# Interface changes in a minibinder for Mediator subunit 22

The target is subunit 22 of the Mediator of RNA polymerase II transcription from Kluyveromyces lactis, or possibly one domain of it. The site is a largely hydrophobic surface formed by several helices, with scattered charged residues. The binder has 64 residues and three helices.

Target: MSNQVLLDKLDRTTETLSNTLIHLAKLSDIEFGGKDTEQPRSSSGLATVSSSGVQMSNNYTMQLIKGIQDLLVITRSIREKWVLSQLPENEELSMFESEETLENCRKLVQESMETLLNDMP

Starting binder: NKSLKREVKTILMFLKGLKIISREFLENPKITPRLVERAFLEQGPKTPEVGAAFKLFFKFFLYN

Predicted complex (target, then binder):
Amino acid sequence: MSNQVLLDKLDRTTETLSNTLIHLAKLSDIEFGGKDTEQPRSSSGLATVSSSGVQMSNNYTMQLIKGIQDLLVITRSIREKWVLSQLPENEELSMFESEETLENCRKLVQESMETLLNDMP
Amino acid sequence: NKSLKREVKTILMFLKGLKIISREFLENPKITPRLVERAFLEQGPKTPEVGAAFKLFFKFFLYN
């Protein structure tokens, strides 16, 4: 499986997980969003509203579980390919600790943190 | 329920960070999770959510 196929699958899976998680959080927020200090308890309509909300929550939960399973498969594949590229017998591995490589890692971490902070307030 | 929203934010950051760093690992095999973890520890997290997200990432690649 090529690296681009793995990255495409990862992109789609993380997007689906993110959207599903946001939907579940919104459902929880809506259920807790009542600000009335006094709410009359009526038995006649509660079951219908609760059933709708429970059904949507179950659907998103099943989607979340599937997405996590897919994510674990994808990340395992990426790790396997990455580990194989860094076998101990590889002379290029000793060159990975050069000053240039360390600086690239520092830039990667800095750019990743900035992206996360800017895109997620 | 503020705790729940913080946990959701951490997971979202983890997912996004996983995408970004995994791309770099596949495209640049000279980069290792140990070097990235070392660089992360030197800079330190900007927020608790970012810190937790990177720790989850390192667990996936160092201990999985």
């Amino acid at each position: 499986m090529s690296n681009q196929v793995l990255l495409d699958k990862l992109d789609r899976t993380t997007e689906t997980l993110s959207n599903t998680l946001i939907h579940l959080a919104k459902l929880s927020d809506i259920e807790f969003g009542g600000k009335d200090t006094e709410q009359p308890r009526s038995s006649s309509g509660l079951a219908t509203v609760s059933s709708s909300g429970v059904q949507m929550s179950n659907n998103y939960t099943m989607q979340l579980i599937k997405g996590i399973q897919d994510l674990l498969v994808i990340t395992r594949s990426i790790r396997e390919k990455w580990v194989l590229s860094q076998l101990p017998e590889n002379e290029e591995l000793s060159m990975f600790e050069s000053e240039e490589t360390l600086e690239n890692c520092r830039k990667l971490v800095q750019e990743s943190m900035e992206t996360l902070l800017n895109d997620m307030p | 329920n503020k705790s729940l929203k913080r946990e959701v934010k951490t997971i979202l950051m983890f997912l996004k960070g996983l995408k970004i760093i995994s791309r770099e690992f596949l495209e640049n095999p000279k980069i290792t999770p140990r070097l990235v973890e070392r660089a992360f520890l030197e800079q330190g997290p900007k927020t608790p959510e970012v810190g937790a997200a990177f720790k989850l990432f390192f667990k996936f690649f160092l201990y999985n």

All structures and effects on binding are computed, not measured, and may be mistaken. Each round alters the working design, the best so far, and changes are carried forward only where stated. Residues belong to the binder unless assigned to the target.

## Helix 1 and the flanking contacts

In round 1, V8F+M13I+L18Y+L35Y probably lowers predicted affinity. On helix 1, F8 adds target L21 and I22, I13 keeps methionine's partners, and Y18 hydrogen bonds to target T75. On helix 2, Y35 extends beyond target C105 to hydrogen bond with target S94, M95 and S98. Contacts lost by L15, K19 and L26 may offset these gains.

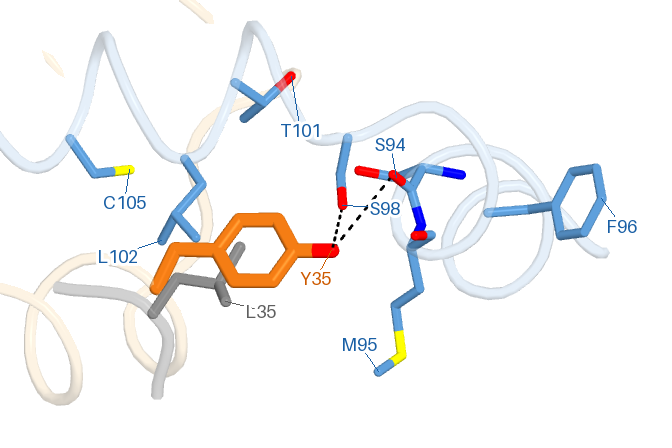
L35Y near target S94, M95, S98 and C105, with the old side chain gray, the new one orange and target residues blue. These views use one predicted model apiece and draw its polar contacts as dashes; a bond that most other predictions lack is treated as absent in the text.

Round 2, F25I, leaves predicted affinity about the same. Either side chain on helix 1 rests against target W82, so an aromatic ring seems unnecessary here.

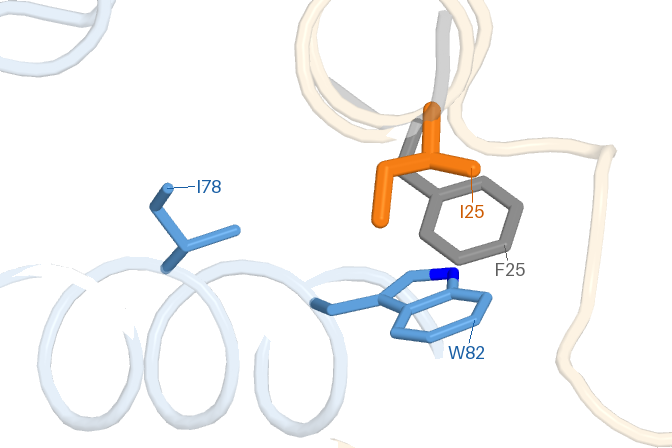
F25I beside target I78 and W82.

E24Q, in round 3, is computed to be neutral. This helix 1 position touches target L108 with or without its charge, suggesting that the contact uses the side chain's carbons.

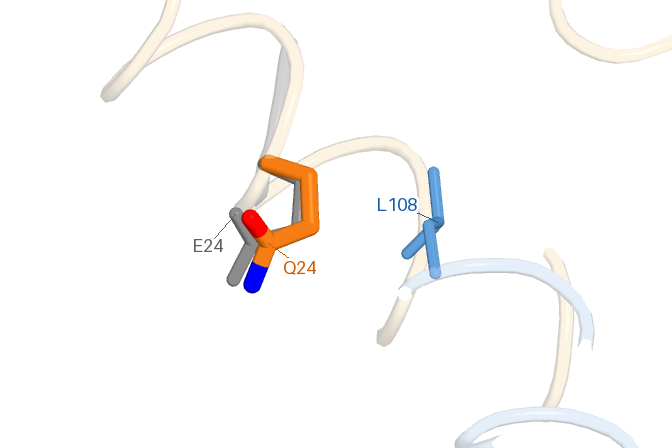
E24Q beside target L108.

With N1L+V8L+A39R+L62Y in round 4, the modelled interaction is essentially unchanged. The N-terminal residue moves from target F32 to I30, and position 8 from target A25 to L21, while Y62 on helix 3 has no steady partner. R39 on helix 2 reaches target L102 but approaches the like charge of target R106. A new salt bridge from K5 to target E31 may compensate.

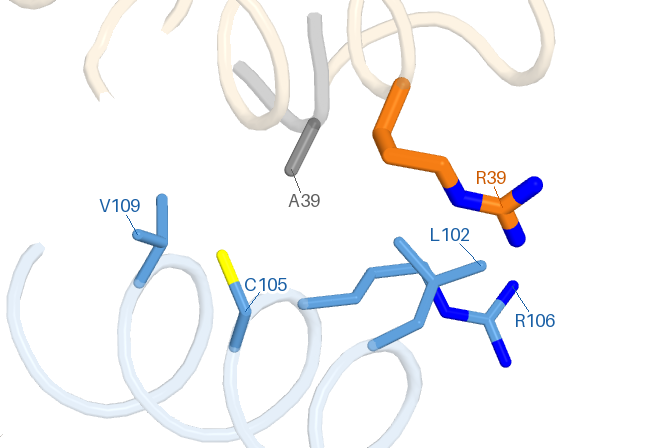
A39R among target L102, C105, R106 and V109.

Round 5 tests E24Y, with little effect on predicted binding. Tyrosine meets target L108 just as glutamate and glutamine do, which suggests a tolerant position.

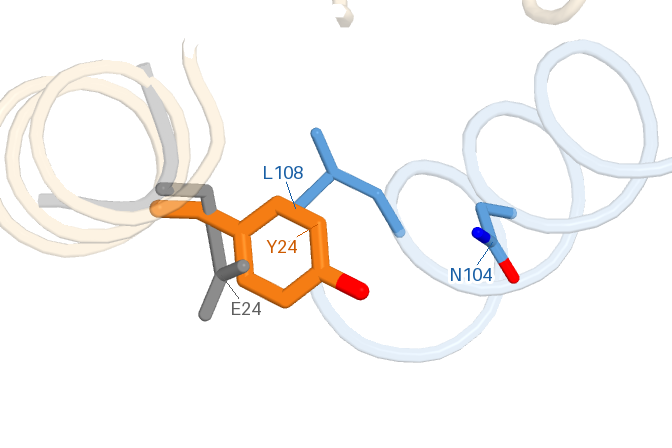
E24Y near target N104 and L108.

## Helix 3 and the contact face of helix 1

In round 6, F60M+F61E is predicted to improve binding slightly and enters the working design. These helix 3 positions give up their contacts, F60 with target L72 and F61 with target I78 and R79. Elsewhere, loop residue P29 gains a backbone hydrogen bond to target W82, and I20 reaches target S112, so the benefit may be indirect.

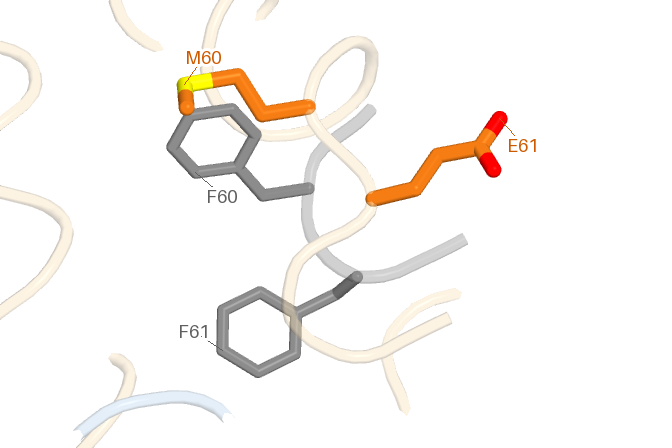
F60M+F61E, with the old binder laid onto the new pose and no target residue close enough to draw.

For I20R+L62E, round 7, predicted affinity is lower. Beforehand, I20 on helix 1 lies against target S112 and T115, and L62 against target T75. Charges may suit these uncharged patches poorly, but the variant cannot be placed reliably on the target.

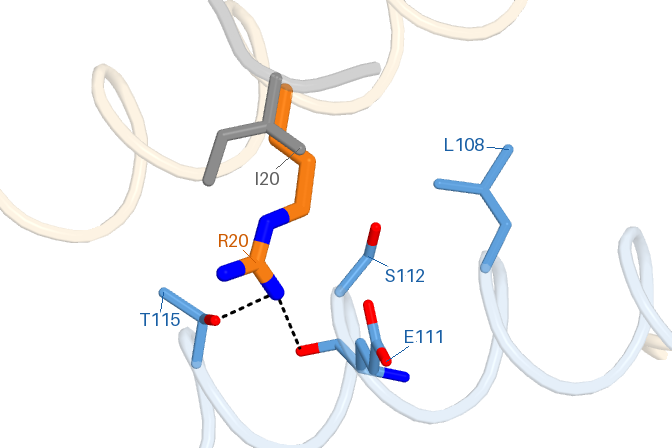
I20R near target L108, E111, S112 and T115.

Round 8, V8I+G44L, is computed to be strongly unfavorable. V8 normally touches target L21 and A25, and G44 only grazes target M113; the new contacts are too uncertain to read. The loop may need glycine's backbone freedom, although the two changes are not separated.

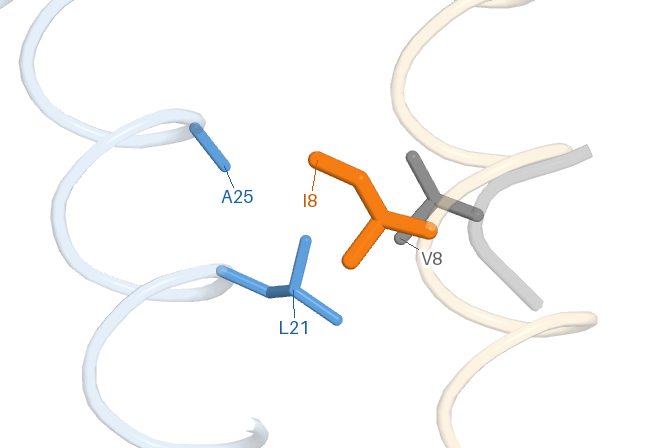
V8I beside target L21 and A25.

The K19R+M60F pair of round 9 makes the modelled interaction weaker. On helix 1, K19 touches target L10, D11 and T14, whereas R19 keeps only target D11, now with a salt bridge. F60 reaches target L72 and T75, which methionine does not. Losses at K9, L12 and I20 may outweigh these additions.

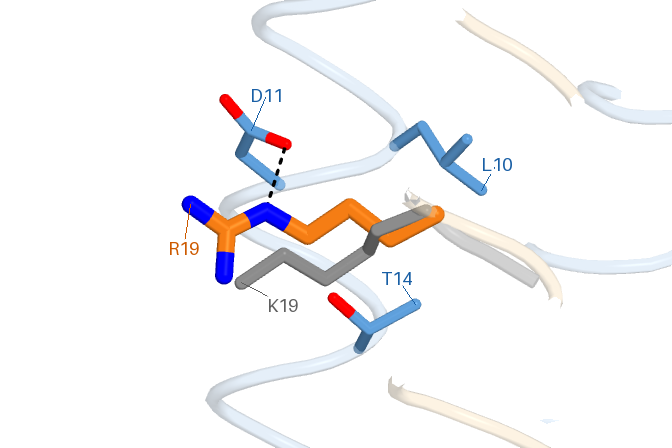
K19R with target L10, D11 and T14.

E49V in round 10 is predicted to impair binding. E49 on helix 3 has no lasting target contact, and the variant has no dependable placement, so contacts do not explain the result. Valine's lower helix propensity is one possible cause.

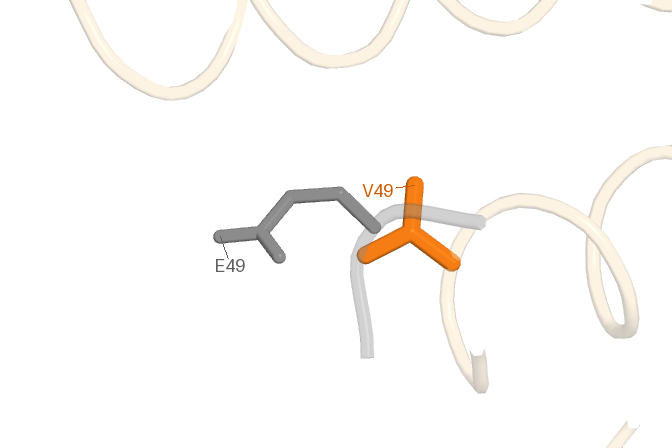
E49V, with the old binder laid onto the new pose and no target residue within drawing distance.

In round 11, G17I+K19R+T32S+M60F makes the modelled interaction far stronger, and all four changes are kept. On helix 1, I17 rests on target L116, which glycine hardly reaches. R19 again narrows its contacts to target D11, loop residue S32 retains target W82, and F60 meets target L72 and T75. E61 also gains a salt bridge to target R79. Comparison with round 9 attributes the reversal to G17I, T32S or both. Filling the space beside target L116 is a plausible reason, but G17I is never tested alone.

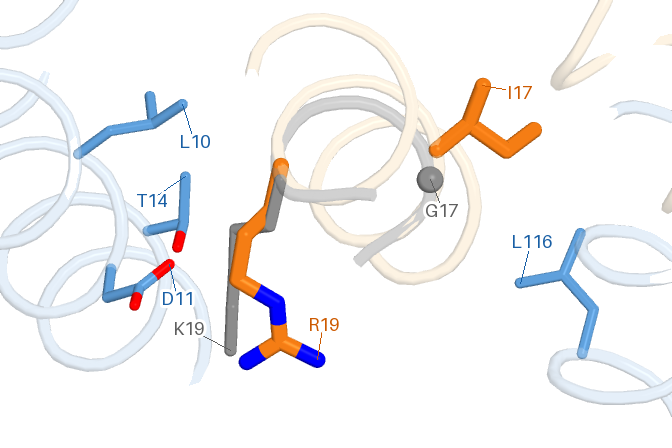
G17I and K19R with target L10, D11, T14 and L116.

## The N-terminal half of helix 1

Round 12, T10I, gives higher predicted affinity and joins the working design. Neither residue makes a steady target contact, so the interface offers no direct explanation. V8 gains target A25, and isoleucine may act through the binder's own helix or packing.

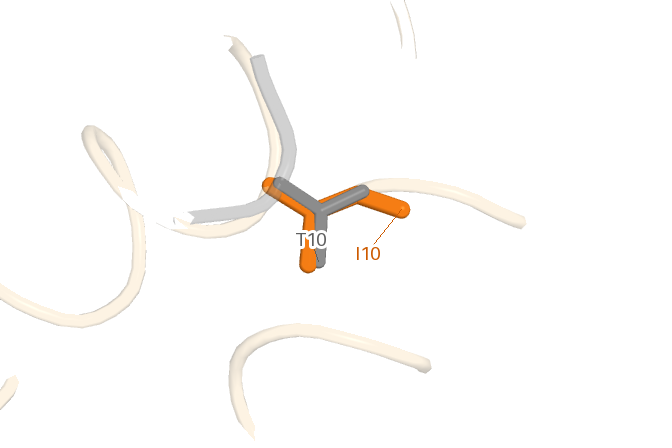
T10I, with no target residue near enough to draw.

M13F+L15Y, in round 13, is computed to be unfavorable. F13 keeps target L116 and M120, and Y15 adds target S18 to its contacts with target T14 and L17. However, L12 loses target L21, and R23 loses its salt bridge to target D11. The larger rings may displace the helix.

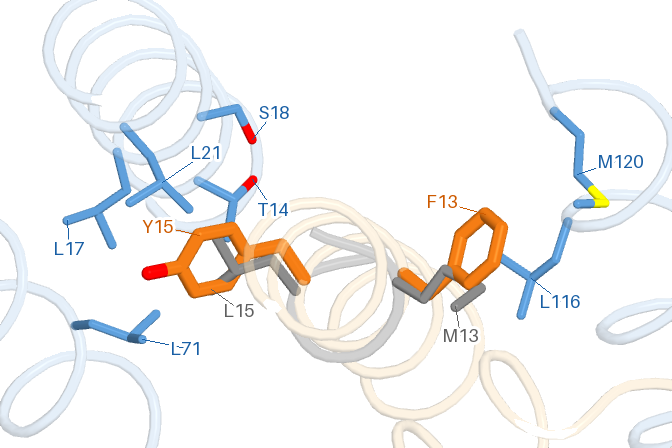
M13F+L15Y near target T14, L17, S18, L116 and M120.

With K9F in round 14, the modelled interaction gets slightly weaker. Phenylalanine retains target M120 and adds target P121. The contacts do not explain the decline, though a ring at the target's chain end may remain partly exposed.

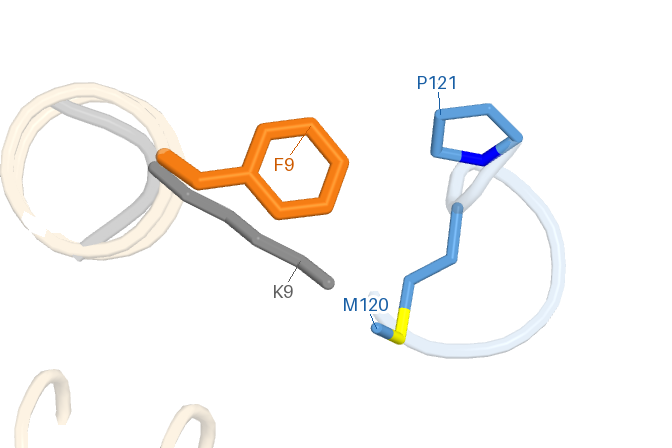
K9F beside target M120 and P121.

Round 15, L15F, makes no appreciable difference to predicted affinity. The side chain keeps target L17 and exchanges target T14 for L71, apparently an even trade.

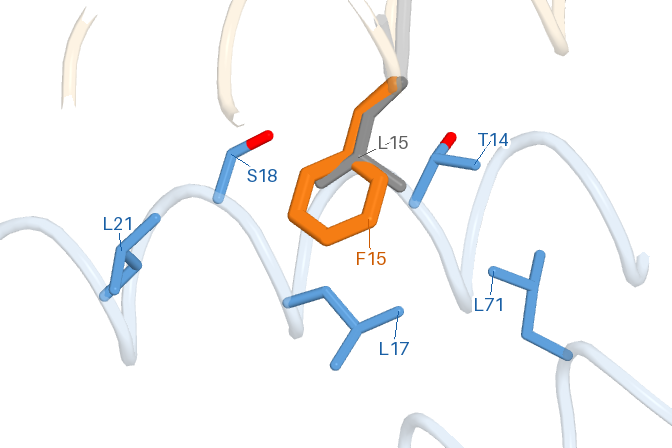
L15F among target T14, L17, S18, L21 and L71.

## The surface around target I78, R79 and W82

In round 16, I21G+S22T+I31A+V50E is predicted to impair binding severely. On helix 1, G21 loses target L108, while T22 keeps target I78 and adds target L10. In the loop, A31 loses target C105 and the backbone hydrogen bond to target W82. On helix 3, position 50 moves from target L116 to M113, bringing a charge to a hydrophobic patch. The binder shifts, plausibly because several nonpolar supports disappear together.

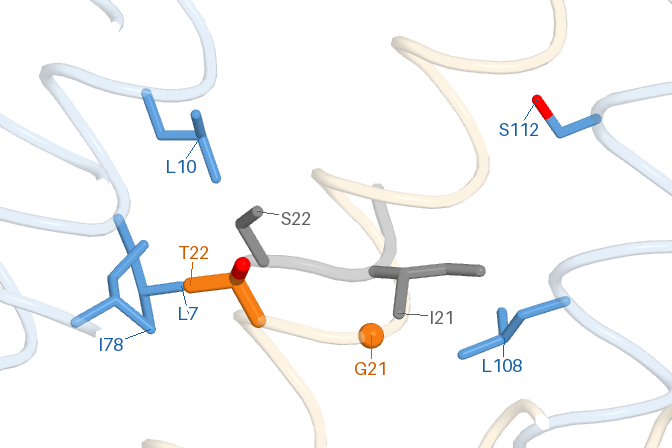
I21G and S22T near target L7, L10, I78, L108 and S112.

For S32T+E61F, round 17, predicted affinity is far lower. Position 32 still touches target W82. F61 lies against target R79 but lacks the salt bridge and backbone hydrogen bond that E61 makes there, and P29 loses its hydrogen bond to target W82. These polar losses may explain the drop, though either change could be responsible.

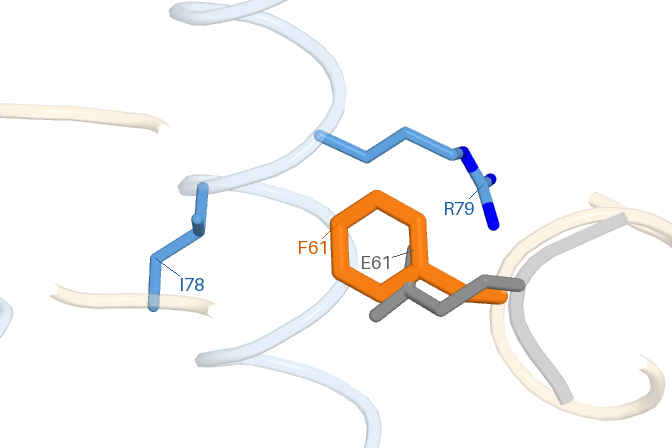
E61F beside target I78 and R79.

## The whole interface

The best design comes from round 12. It carries T10I+G17I+K19R+T32S+F61E, and its predicted affinity is far higher than that of the starting binder.

Final binder: NKSLKREVKIILMFLKILRIISREFLENPKISPRLVERAFLEQGPKTPEVGAAFKLFFKFELYN

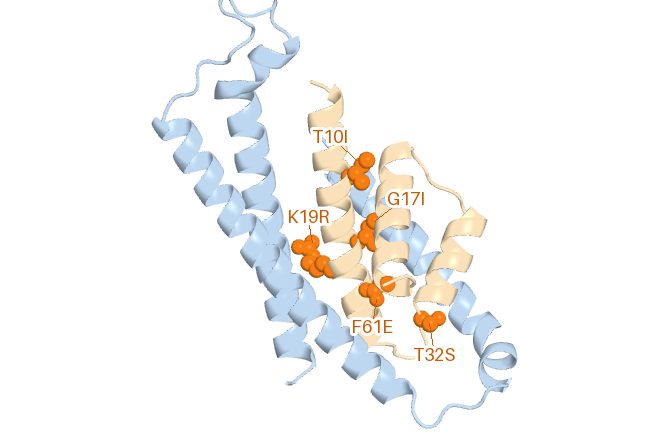
The final complex, with the target pale blue, the binder pale orange and side chains that differ from the start as orange spheres.

The predictions favor a long, mostly aliphatic contact surface on helix 1. V8, I11, L12 and L15 follow the target helix from T14 to A25, and L18 meets target L71 and T75. M13 and I17 cover target L116, and I21 covers target L108. Beyond this helix, the nonpolar I31, F40, V50 and F54 line the target from C105 to L116, while F60 meets target L72 and T75.

Around this core, the favored design pairs opposite charges: K16 with target D119, R23 with target D11, E42 with target R106, and E61 with target R79. At target W82 it offers a small S32 and backbone hydrogen bonds from P29 and I31. Isoleucine is preferred to threonine at position 10, despite making no steady contact.

Position 24 tolerates glutamine or tyrosine, position 25 isoleucine, and position 15 phenylalanine. The predictions disfavor valine at 49, phenylalanine at 9 (slightly), and combinations that shrink or charge hydrophobic contacts, enlarge both 13 and 15, or replace V8 and G44 together. Extra contacts from larger aromatic side chains do not by themselves raise predicted affinity.